# Designing a minibinder against dephospho-CoA kinase

The target was dephospho-CoA kinase from unclassified Candidatus Heimdallarchaeota.

Target sequence: MIGLKRGKVQLKQYNPKWEELFKYESRLISSAISNLLVDIQHIGSTAIPNIVAKPIIDIAGAINSLENIDKIIVPLYGIGYTYRGEQGIPGRHLFVKGGEGYRTHHFHIMQKDHYEWKKHILFREYMREHPQEAKQYSELKQKLFIKYGNDREKYTDSKSDFIENIIEKAKQKYQSYSL

Starting binder: EDEDDDDDDDEKDNRAQLKNLLRQLKFYRRLLKKNAGNPEEAPLLMIMYLRVKKEAARKEKKVKKEQ

Structure prediction before any mutation:
Amino acid sequence: MIGLKRGKVQLKQYNPKWEELFKYESRLISSAISNLLVDIQHIGSTAIPNIVAKPIIDIAGAINSLENIDKIIVPLYGIGYTYRGEQGIPGRHLFVKGGEGYRTHHFHIMQKDHYEWKKHILFREYMREHPQEAKQYSELKQKLFIKYGNDREKYTDSKSDFIENIIEKAKQKYQSYSL
Amino acid sequence: EDEDDDDDDDEKDNRAQLKNLLRQLKFYRRLLKKNAGNPEEAPLLMIMYLRVKKEAARKEKKVKKEQ
Repeated sequence: MIGLKRGKVQLKQYNPKWEELFKYESRLISSAISNLLVDIQHIGSTAIPNIVAKPIIDIAGAINSLENIDKIIVPLYGIGYTYRGEQGIPGRHLFVKGGEGYRTHHFHIMQKDHYEWKKHILFREYMREHPQEAKQYSELKQKLFIKYGNDREKYTDSKSDFIENIIEKAKQKYQSYSL
Repeated sequence: EDEDDDDDDDEKDNRAQLKNLLRQLKFYRRLLKKNAGNPEEAPLLMIMYLRVKKEAARKEKKVKKEQ
């Protein structure tokens, strides 16, 4: 099942149905804006087998030009997405779905050459191929939430080091591959 | 760098969220002007604009209380 009430933190065990929910949602998004999309990917923790995740499907979409952001607002609203702006990441536009007080999907749209696109793909591919490190990340998230739930800076800093290390390993492993 | 995006809506400070909302209002004003004669899109854009305007007003009150 997917969906999380806003203001609530909950981690769920991996559910293989999350990939099916992504595929269904990607068809809806593609039907609404296919003439503007270059690529669409399941990202984030729900795209990595056997790790805990918030029950929210993260999706990344590549758009051919950011000038077309104004053209996708209304079509995405028509399938339930509310535009949230760049949320501090220039060039990455966030859309959210789930109704009042809930989140079921996050849709991140950017150009394919954006660093955030590369990071999401590198992280996902590495974690899919390294189950022990994926398990370490799963355990880290659970521990950091319990230990630092009231200290956002320390929670973020501790998680950031792990994530940066994984991305660096992924870059080294895949440097001869096209993503 | 944060690879997990599920915290940015709930955990950004109020000033950053207000700045983001004000940028969205500016964006919607441009879209409304661009689509003034579009009977299918203009009403939907107005609904979206008014929602963001209300949210920005609430966030502005929270920012003032923090001072």

All structures and outcomes here were computed predictions, not measurements.

## Variant 1

The binder received Glu1→Phe, Asp5→Gln, Leu31→Asn and Arg51→Asn. In the starting design, the first reference, Glu1 formed a salt bridge with target Lys119, Asp5 grazed target Asp58, Leu31 rested against target Asp70, and Arg51 had no consistent partner.

The predicted complex was about as tight as the reference, which was kept. In a shifted pose, Phe1 lay against target Lys119, His120, Phe123, Ile163 and Ile167. This added packing may have offset the lost salt bridge.

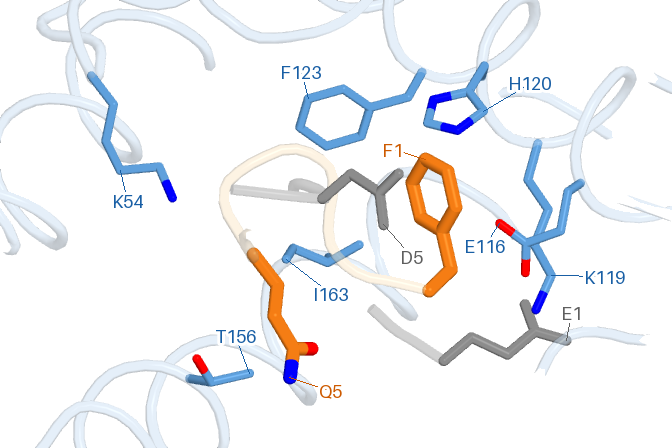
Glu1→Phe and Asp5→Gln near target Lys54, Lys119 and Phe123, with old side chains gray, new ones orange and target residues blue. In every panel, a dashed line is a polar contact in that particular model; some don't hold up in repeat predictions, and the text doesn't count them.

## Variant 2

The mutations were Asp10→Asn, Leu31→Asp, Leu44→Gln and Arg51→Asp. Asp10, in the binder's acidic N-terminal loop, had paired with target Arg6, while Leu44 skimmed target Val74 and Tyr77.

The variant showed a large loss of predicted affinity and could not be placed reliably. Neutralizing Asp10 or putting a carboxylate beside target Asp70 could each have contributed.

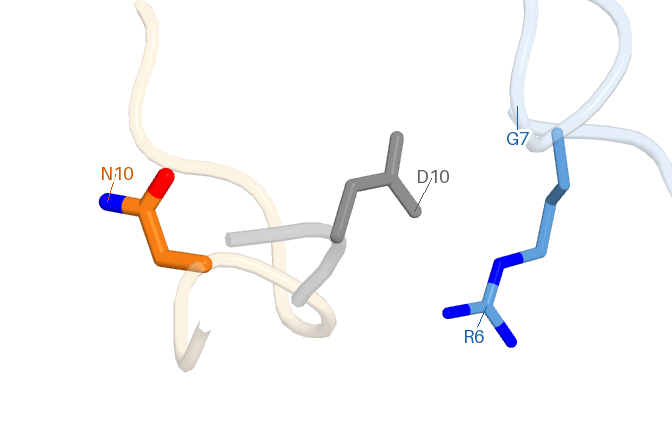
Asp10→Asn overlaid on the reference pose, near target Arg6 and Gly7.

## Variant 3

Asp5→Asn, Tyr28→Ala, Leu31→Val and Arg51→Lys came together. On the binder's first helix, Tyr28 had lightly touched target Ile73 and Tyr83, one turn from Leu31.

With these installed, the design was predicted to be an inferior binder, and its pose was uncertain. Shrinking two neighboring side chains may have weakened that helix face.

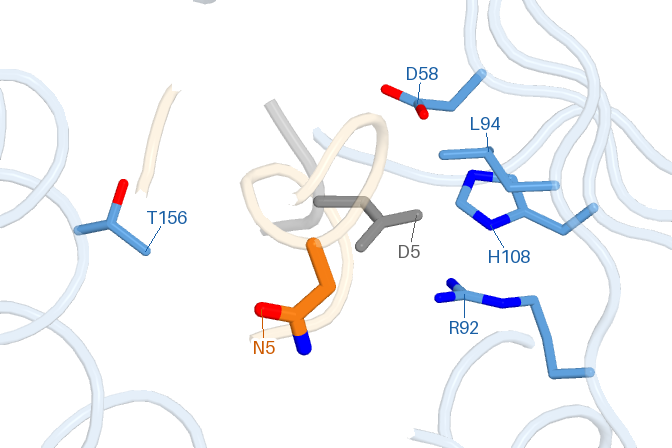
Asp5→Asn with target Asp58, Arg92 and His108.

## Variant 4

Asp7→Glu lengthened a binder loop residue that had only brushed target Lys54.

The change enhanced predicted affinity, and the variant became the reference. Glu7 kept the negative charge but had no stable target partner, so its contacts did not explain the gain.

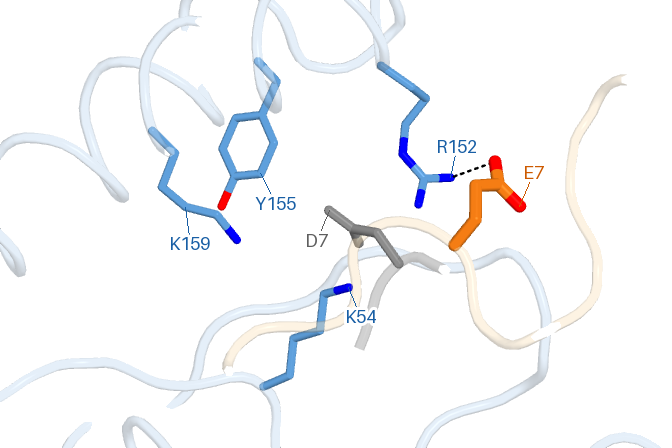
Asp7→Glu with target Lys54, Arg152 and Lys159.

## Variant 5

Asp6→Pro replaced a binder loop residue that formed salt bridges with target Lys54 and Lys159 and a hydrogen bond with target Thr156.

The mutation rendered the modelled binder less sticky. The pose moved, Pro6 settled against target Leu94 and His106, and binder Asp9 and Asp10 lost their salt bridges. Proline is uncharged and restricts the backbone, and the rearranged loop's new contacts apparently did not repay those losses.

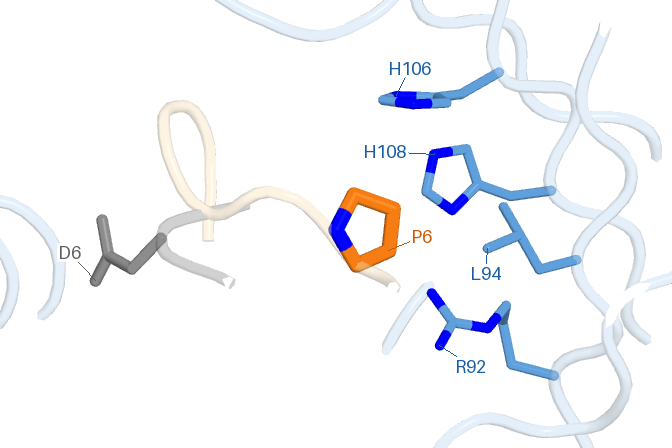
Asp6→Pro near target Leu94 and His106, with the old binder overlaid on the new pose.

## Variant 6

Asp10→Lys reversed the charge of the binder residue paired with target Arg6.

The predicted complex was far looser than the reference, with no dependable pose. Lysine probably turned attraction to the arginine into repulsion. As a lone mutation, it isolated the sensitivity of position 10.

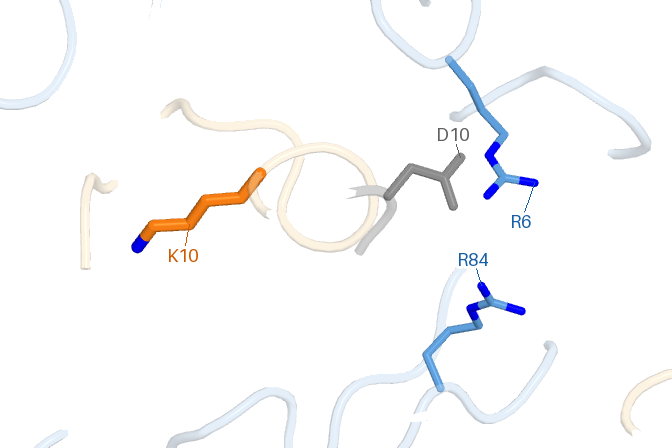
Asp10→Lys overlaid on the reference pose, near target Arg6 and Arg84.

## Variant 7

This binder carried Glu1→Gln, Asp6→Pro, Asp9→Ser and Lys34→Arg. Glu1 had grazed target Ile89 and Arg92. Salt bridges had linked Asp6 to target Lys54 and Lys159, Asp9 to target Arg84 and Arg103, and Lys34 to target Asp70.

Predicted affinity fell. Arg34 preserved its bridge, but Pro6 and Ser9 could form none, and the pose shifted. Proline was a plausible cause, having been unfavorable alone.

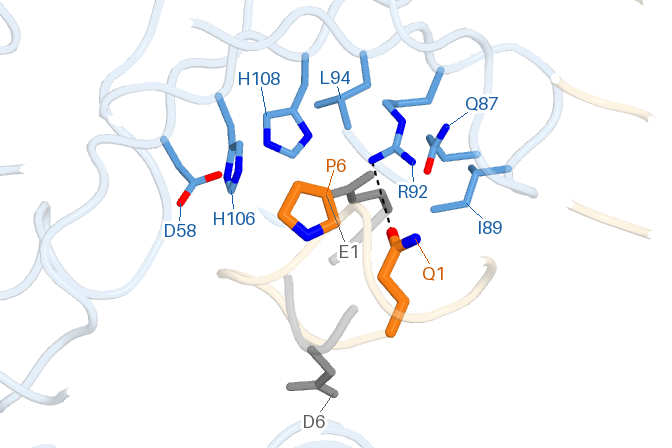
Asp6→Pro and Glu1→Gln near target Ile89, Arg92 and Leu94, with the old binder overlaid on the new pose.

## Variant 8

Asp4→Asn accompanied Asn20→Gln, Leu31→Arg and Arg51→Lys. Binder Asp4 had hydrogen-bonded to target Tyr137 and paired with target Lys141. Asn20 had touched target Gln87, and Leu31 target Asp70 and Ile73.

The design was expected to be a far inferior binder, and no reliable pose emerged. Lost loop charge or disturbed helix packing could have been responsible.

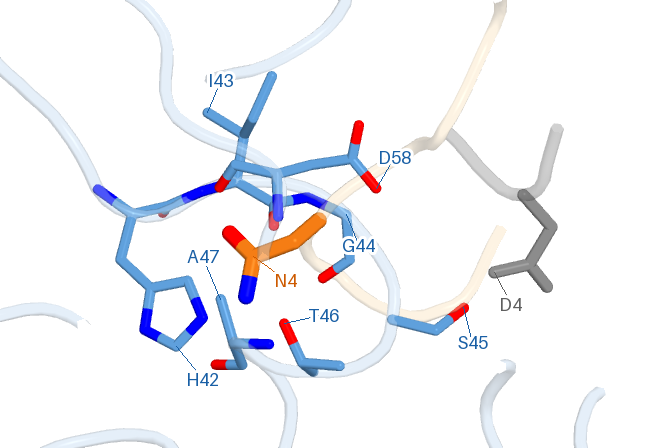
Asp4→Asn overlaid on the reference pose, near target Gly44, Ser45 and Asp58.

## Variant 9

The binder received Asp4→Glu, Asp5→Val, Asp9→Ser and Leu44→Ala. Asp4 had paired with target Lys141, and Asp9 with target Arg84 and Arg103. Asp5 had made a backbone hydrogen bond to target Lys54, while Leu44 scarcely reached target Val74.

The combination enhanced predicted affinity and became the reference. In a new pose, Val5 nestled against target Lys119, His120, Phe123 and Ile167, Glu4 met target Thr156, and Ser9 hydrogen-bonded to target Arg92. Ala44 remained peripheral. Valine's nonpolar packing may have helped, but no mutation was tested separately.

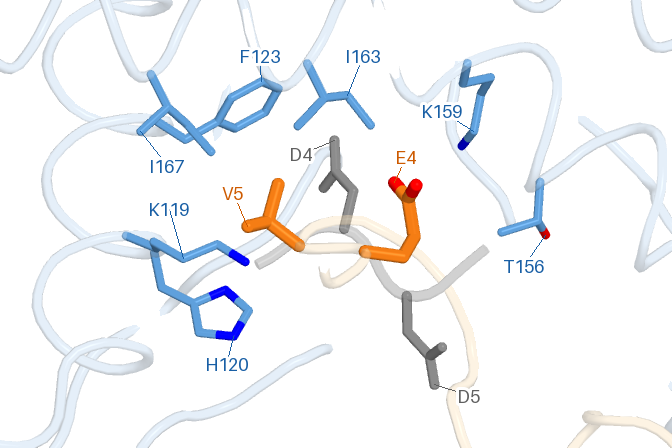
Asp5→Val and Asp4→Glu near target His120, Phe123 and Thr156, with the old binder overlaid on the new pose.

## Variant 10

Gln24→Met altered the binder's first helix, where glutamine had lain against target Arg84 and Gly85 and hydrogen-bonded to that arginine's backbone.

The mutation made the modelled binder far stickier, giving a new reference. Met24 covered target Tyr83 as well as Arg84 and Gly85. As the pose adjusted, binder Asn20 gained a hydrogen bond to the backbone of target Glu86 and binder Phe27 reached target Ile69, although Val5 left target Lys119 and Phe123. A flexible, nonpolar side chain apparently suited this surface better than an amide.

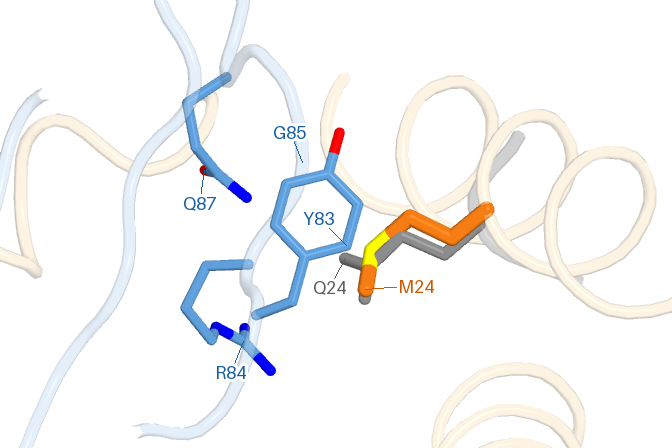
Gln24→Met with target Tyr83, Arg84 and Gly85.

## Variant 11

The mutations were Asp10→Thr, Met24→Phe, Lys34→Glu and Arg51→Lys. Binder Asp10 had by now engaged target Arg6, Arg84 and Arg103, while Met24 lay on target Tyr83 and Lys34 paired with target Asp70.

The complex was predicted to be much looser, with no trustworthy pose. Removing salt bridges at two sites was a likely cause, so phenylalanine's own effect remained unknown.

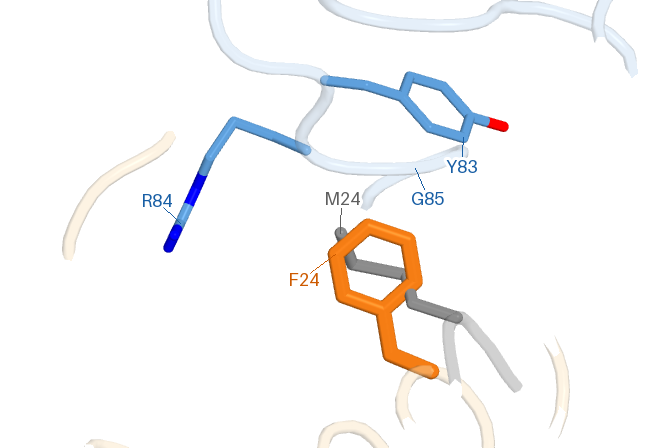
Met24→Phe with target Tyr83, Arg84 and Gly85.

## Variant 12

Lys12→Met changed a binder loop residue with no lasting target contact.

Predicted affinity was about level, and the reference stayed. Met12 leaned on target Gln87, but in the shifted pose binder Asp10 lost its bridges to target Arg84 and Arg103. These effects may have cancelled.

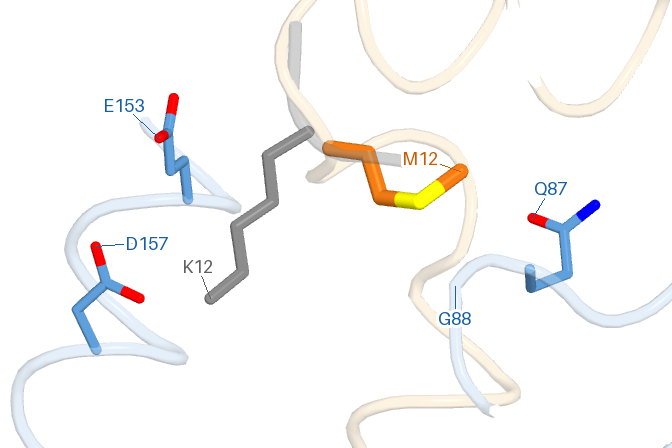
Lys12→Met with target Gln87 and Gly88.

## Variant 13

Asp2→Lys, Asp8→Ser, Lys12→Glu and Asn20→Val were combined. Binder Asp2 had paired with target Lys159, and Asn20 had hydrogen-bonded to the target backbone at Arg84, Glu86 and Gln87. The other two made little contact.

The design was predicted to be a much poorer binder and lacked a credible pose. Lys2 may have repelled target Lys159, and valine's side chain could not replace asparagine's hydrogen bonds.

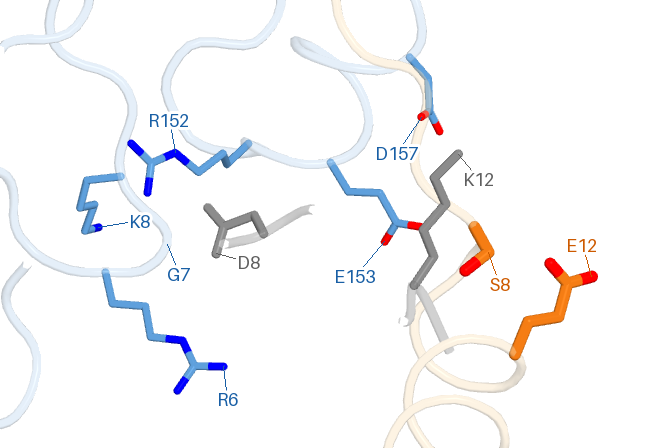
Asp8→Ser and Lys12→Glu overlaid on the reference pose, near target Arg6, Arg152 and Glu153.

## Variant 14

This binder carried Asp10→Phe, Met24→Arg, Ala44→Leu and Met48→His. Asp10 had held the target's arginine cluster, and Met24 the stretch from target Tyr83 to Gly85. On the second helix, Ala44 had touched target Tyr77, and Met48 target Ile73, Val74 and Tyr77.

The set sharply reduced predicted affinity and left the pose unresolved. Losing the carboxylate and making two packing residues polar could both have mattered.

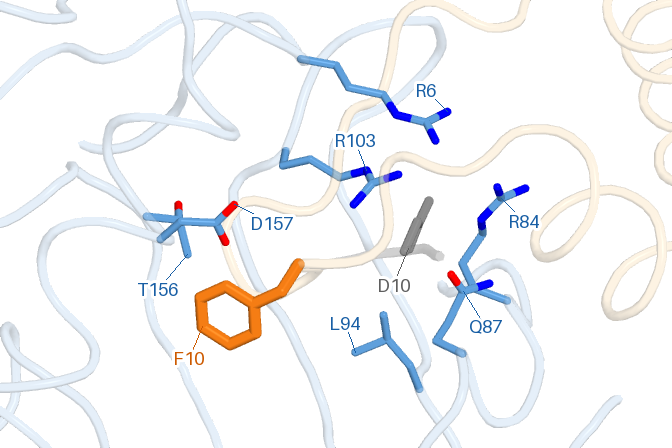
Asp10→Phe overlaid on the reference pose, near target Arg6, Arg84 and Arg103.

## Variant 15

The mutations were Glu11→Leu, Asn20→Tyr, Arg23→Phe and Arg30→Lys. Binder Glu11 and Asn20 had both contacted target Gln87, while the two arginines hardly engaged the target.

Together they left the modelled binder far less sticky. Tyr20 kept hydrogen bonds to the target backbone at Glu86 and Gln87 but not Arg84, and Leu11 only skimmed target Gln87. Binder Asp10 lost its salt bridges as the pose moved, perhaps because bulky tyrosine displaced the helix.

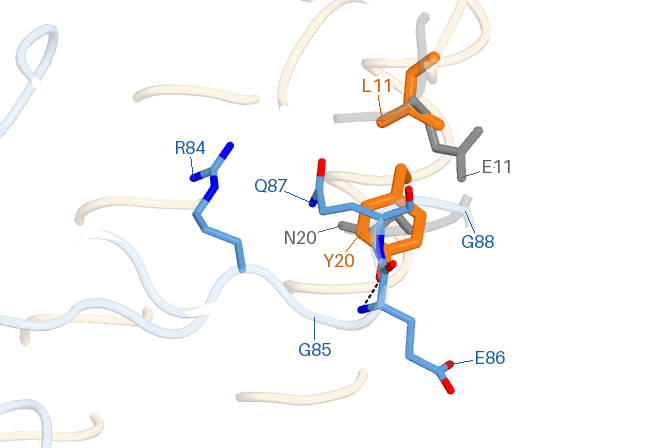
Asn20→Tyr and Glu11→Leu with target Arg84, Glu86 and Gln87.

## The resulting design

Variant 10 was best overall, with far better predicted binding than the start. It carried Asp4→Glu, Asp5→Val, Asp7→Glu, Asp9→Ser, Gln24→Met and Leu44→Ala.

Final binder: EDEEVDEDSDEKDNRAQLKNLLRMLKFYRRLLKKNAGNPEEAPALMIMYLRVKKEAARKEKKVKKEQ

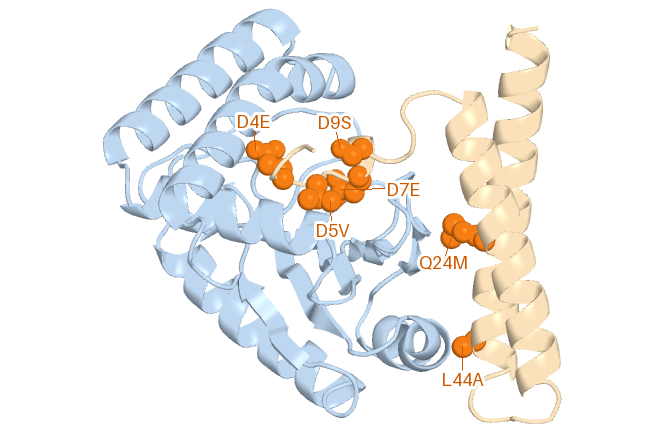
The final complex, with the target pale blue, the binder pale orange and mutated side chains as orange spheres.

The predictions favored an acidic binder loop facing the target's basic residues: Asp10 at target Arg6, Arg84 and Arg103, Asp2 at target Lys159, and Glu4 at target Lys141 and Lys159.

On the first helix, they most clearly favored flexible, nonpolar Met24 against target Tyr83 through Gly85. The best model also used Asn20's small amide to bond with the target backbone and positive Lys34 to pair with target Asp70. The binder's hydrophobic Phe27, Leu31, Leu45 and Met48 covered the patch around target Ile73, Val74 and Tyr77. These supporting positions were never tested singly.

The predictions argued against lysine at binder position 10 and proline at position 6. With less certain attribution, they also disfavored combinations that neutralized Asp10, replaced Asn20 or put charges on the hydrophobic helix face.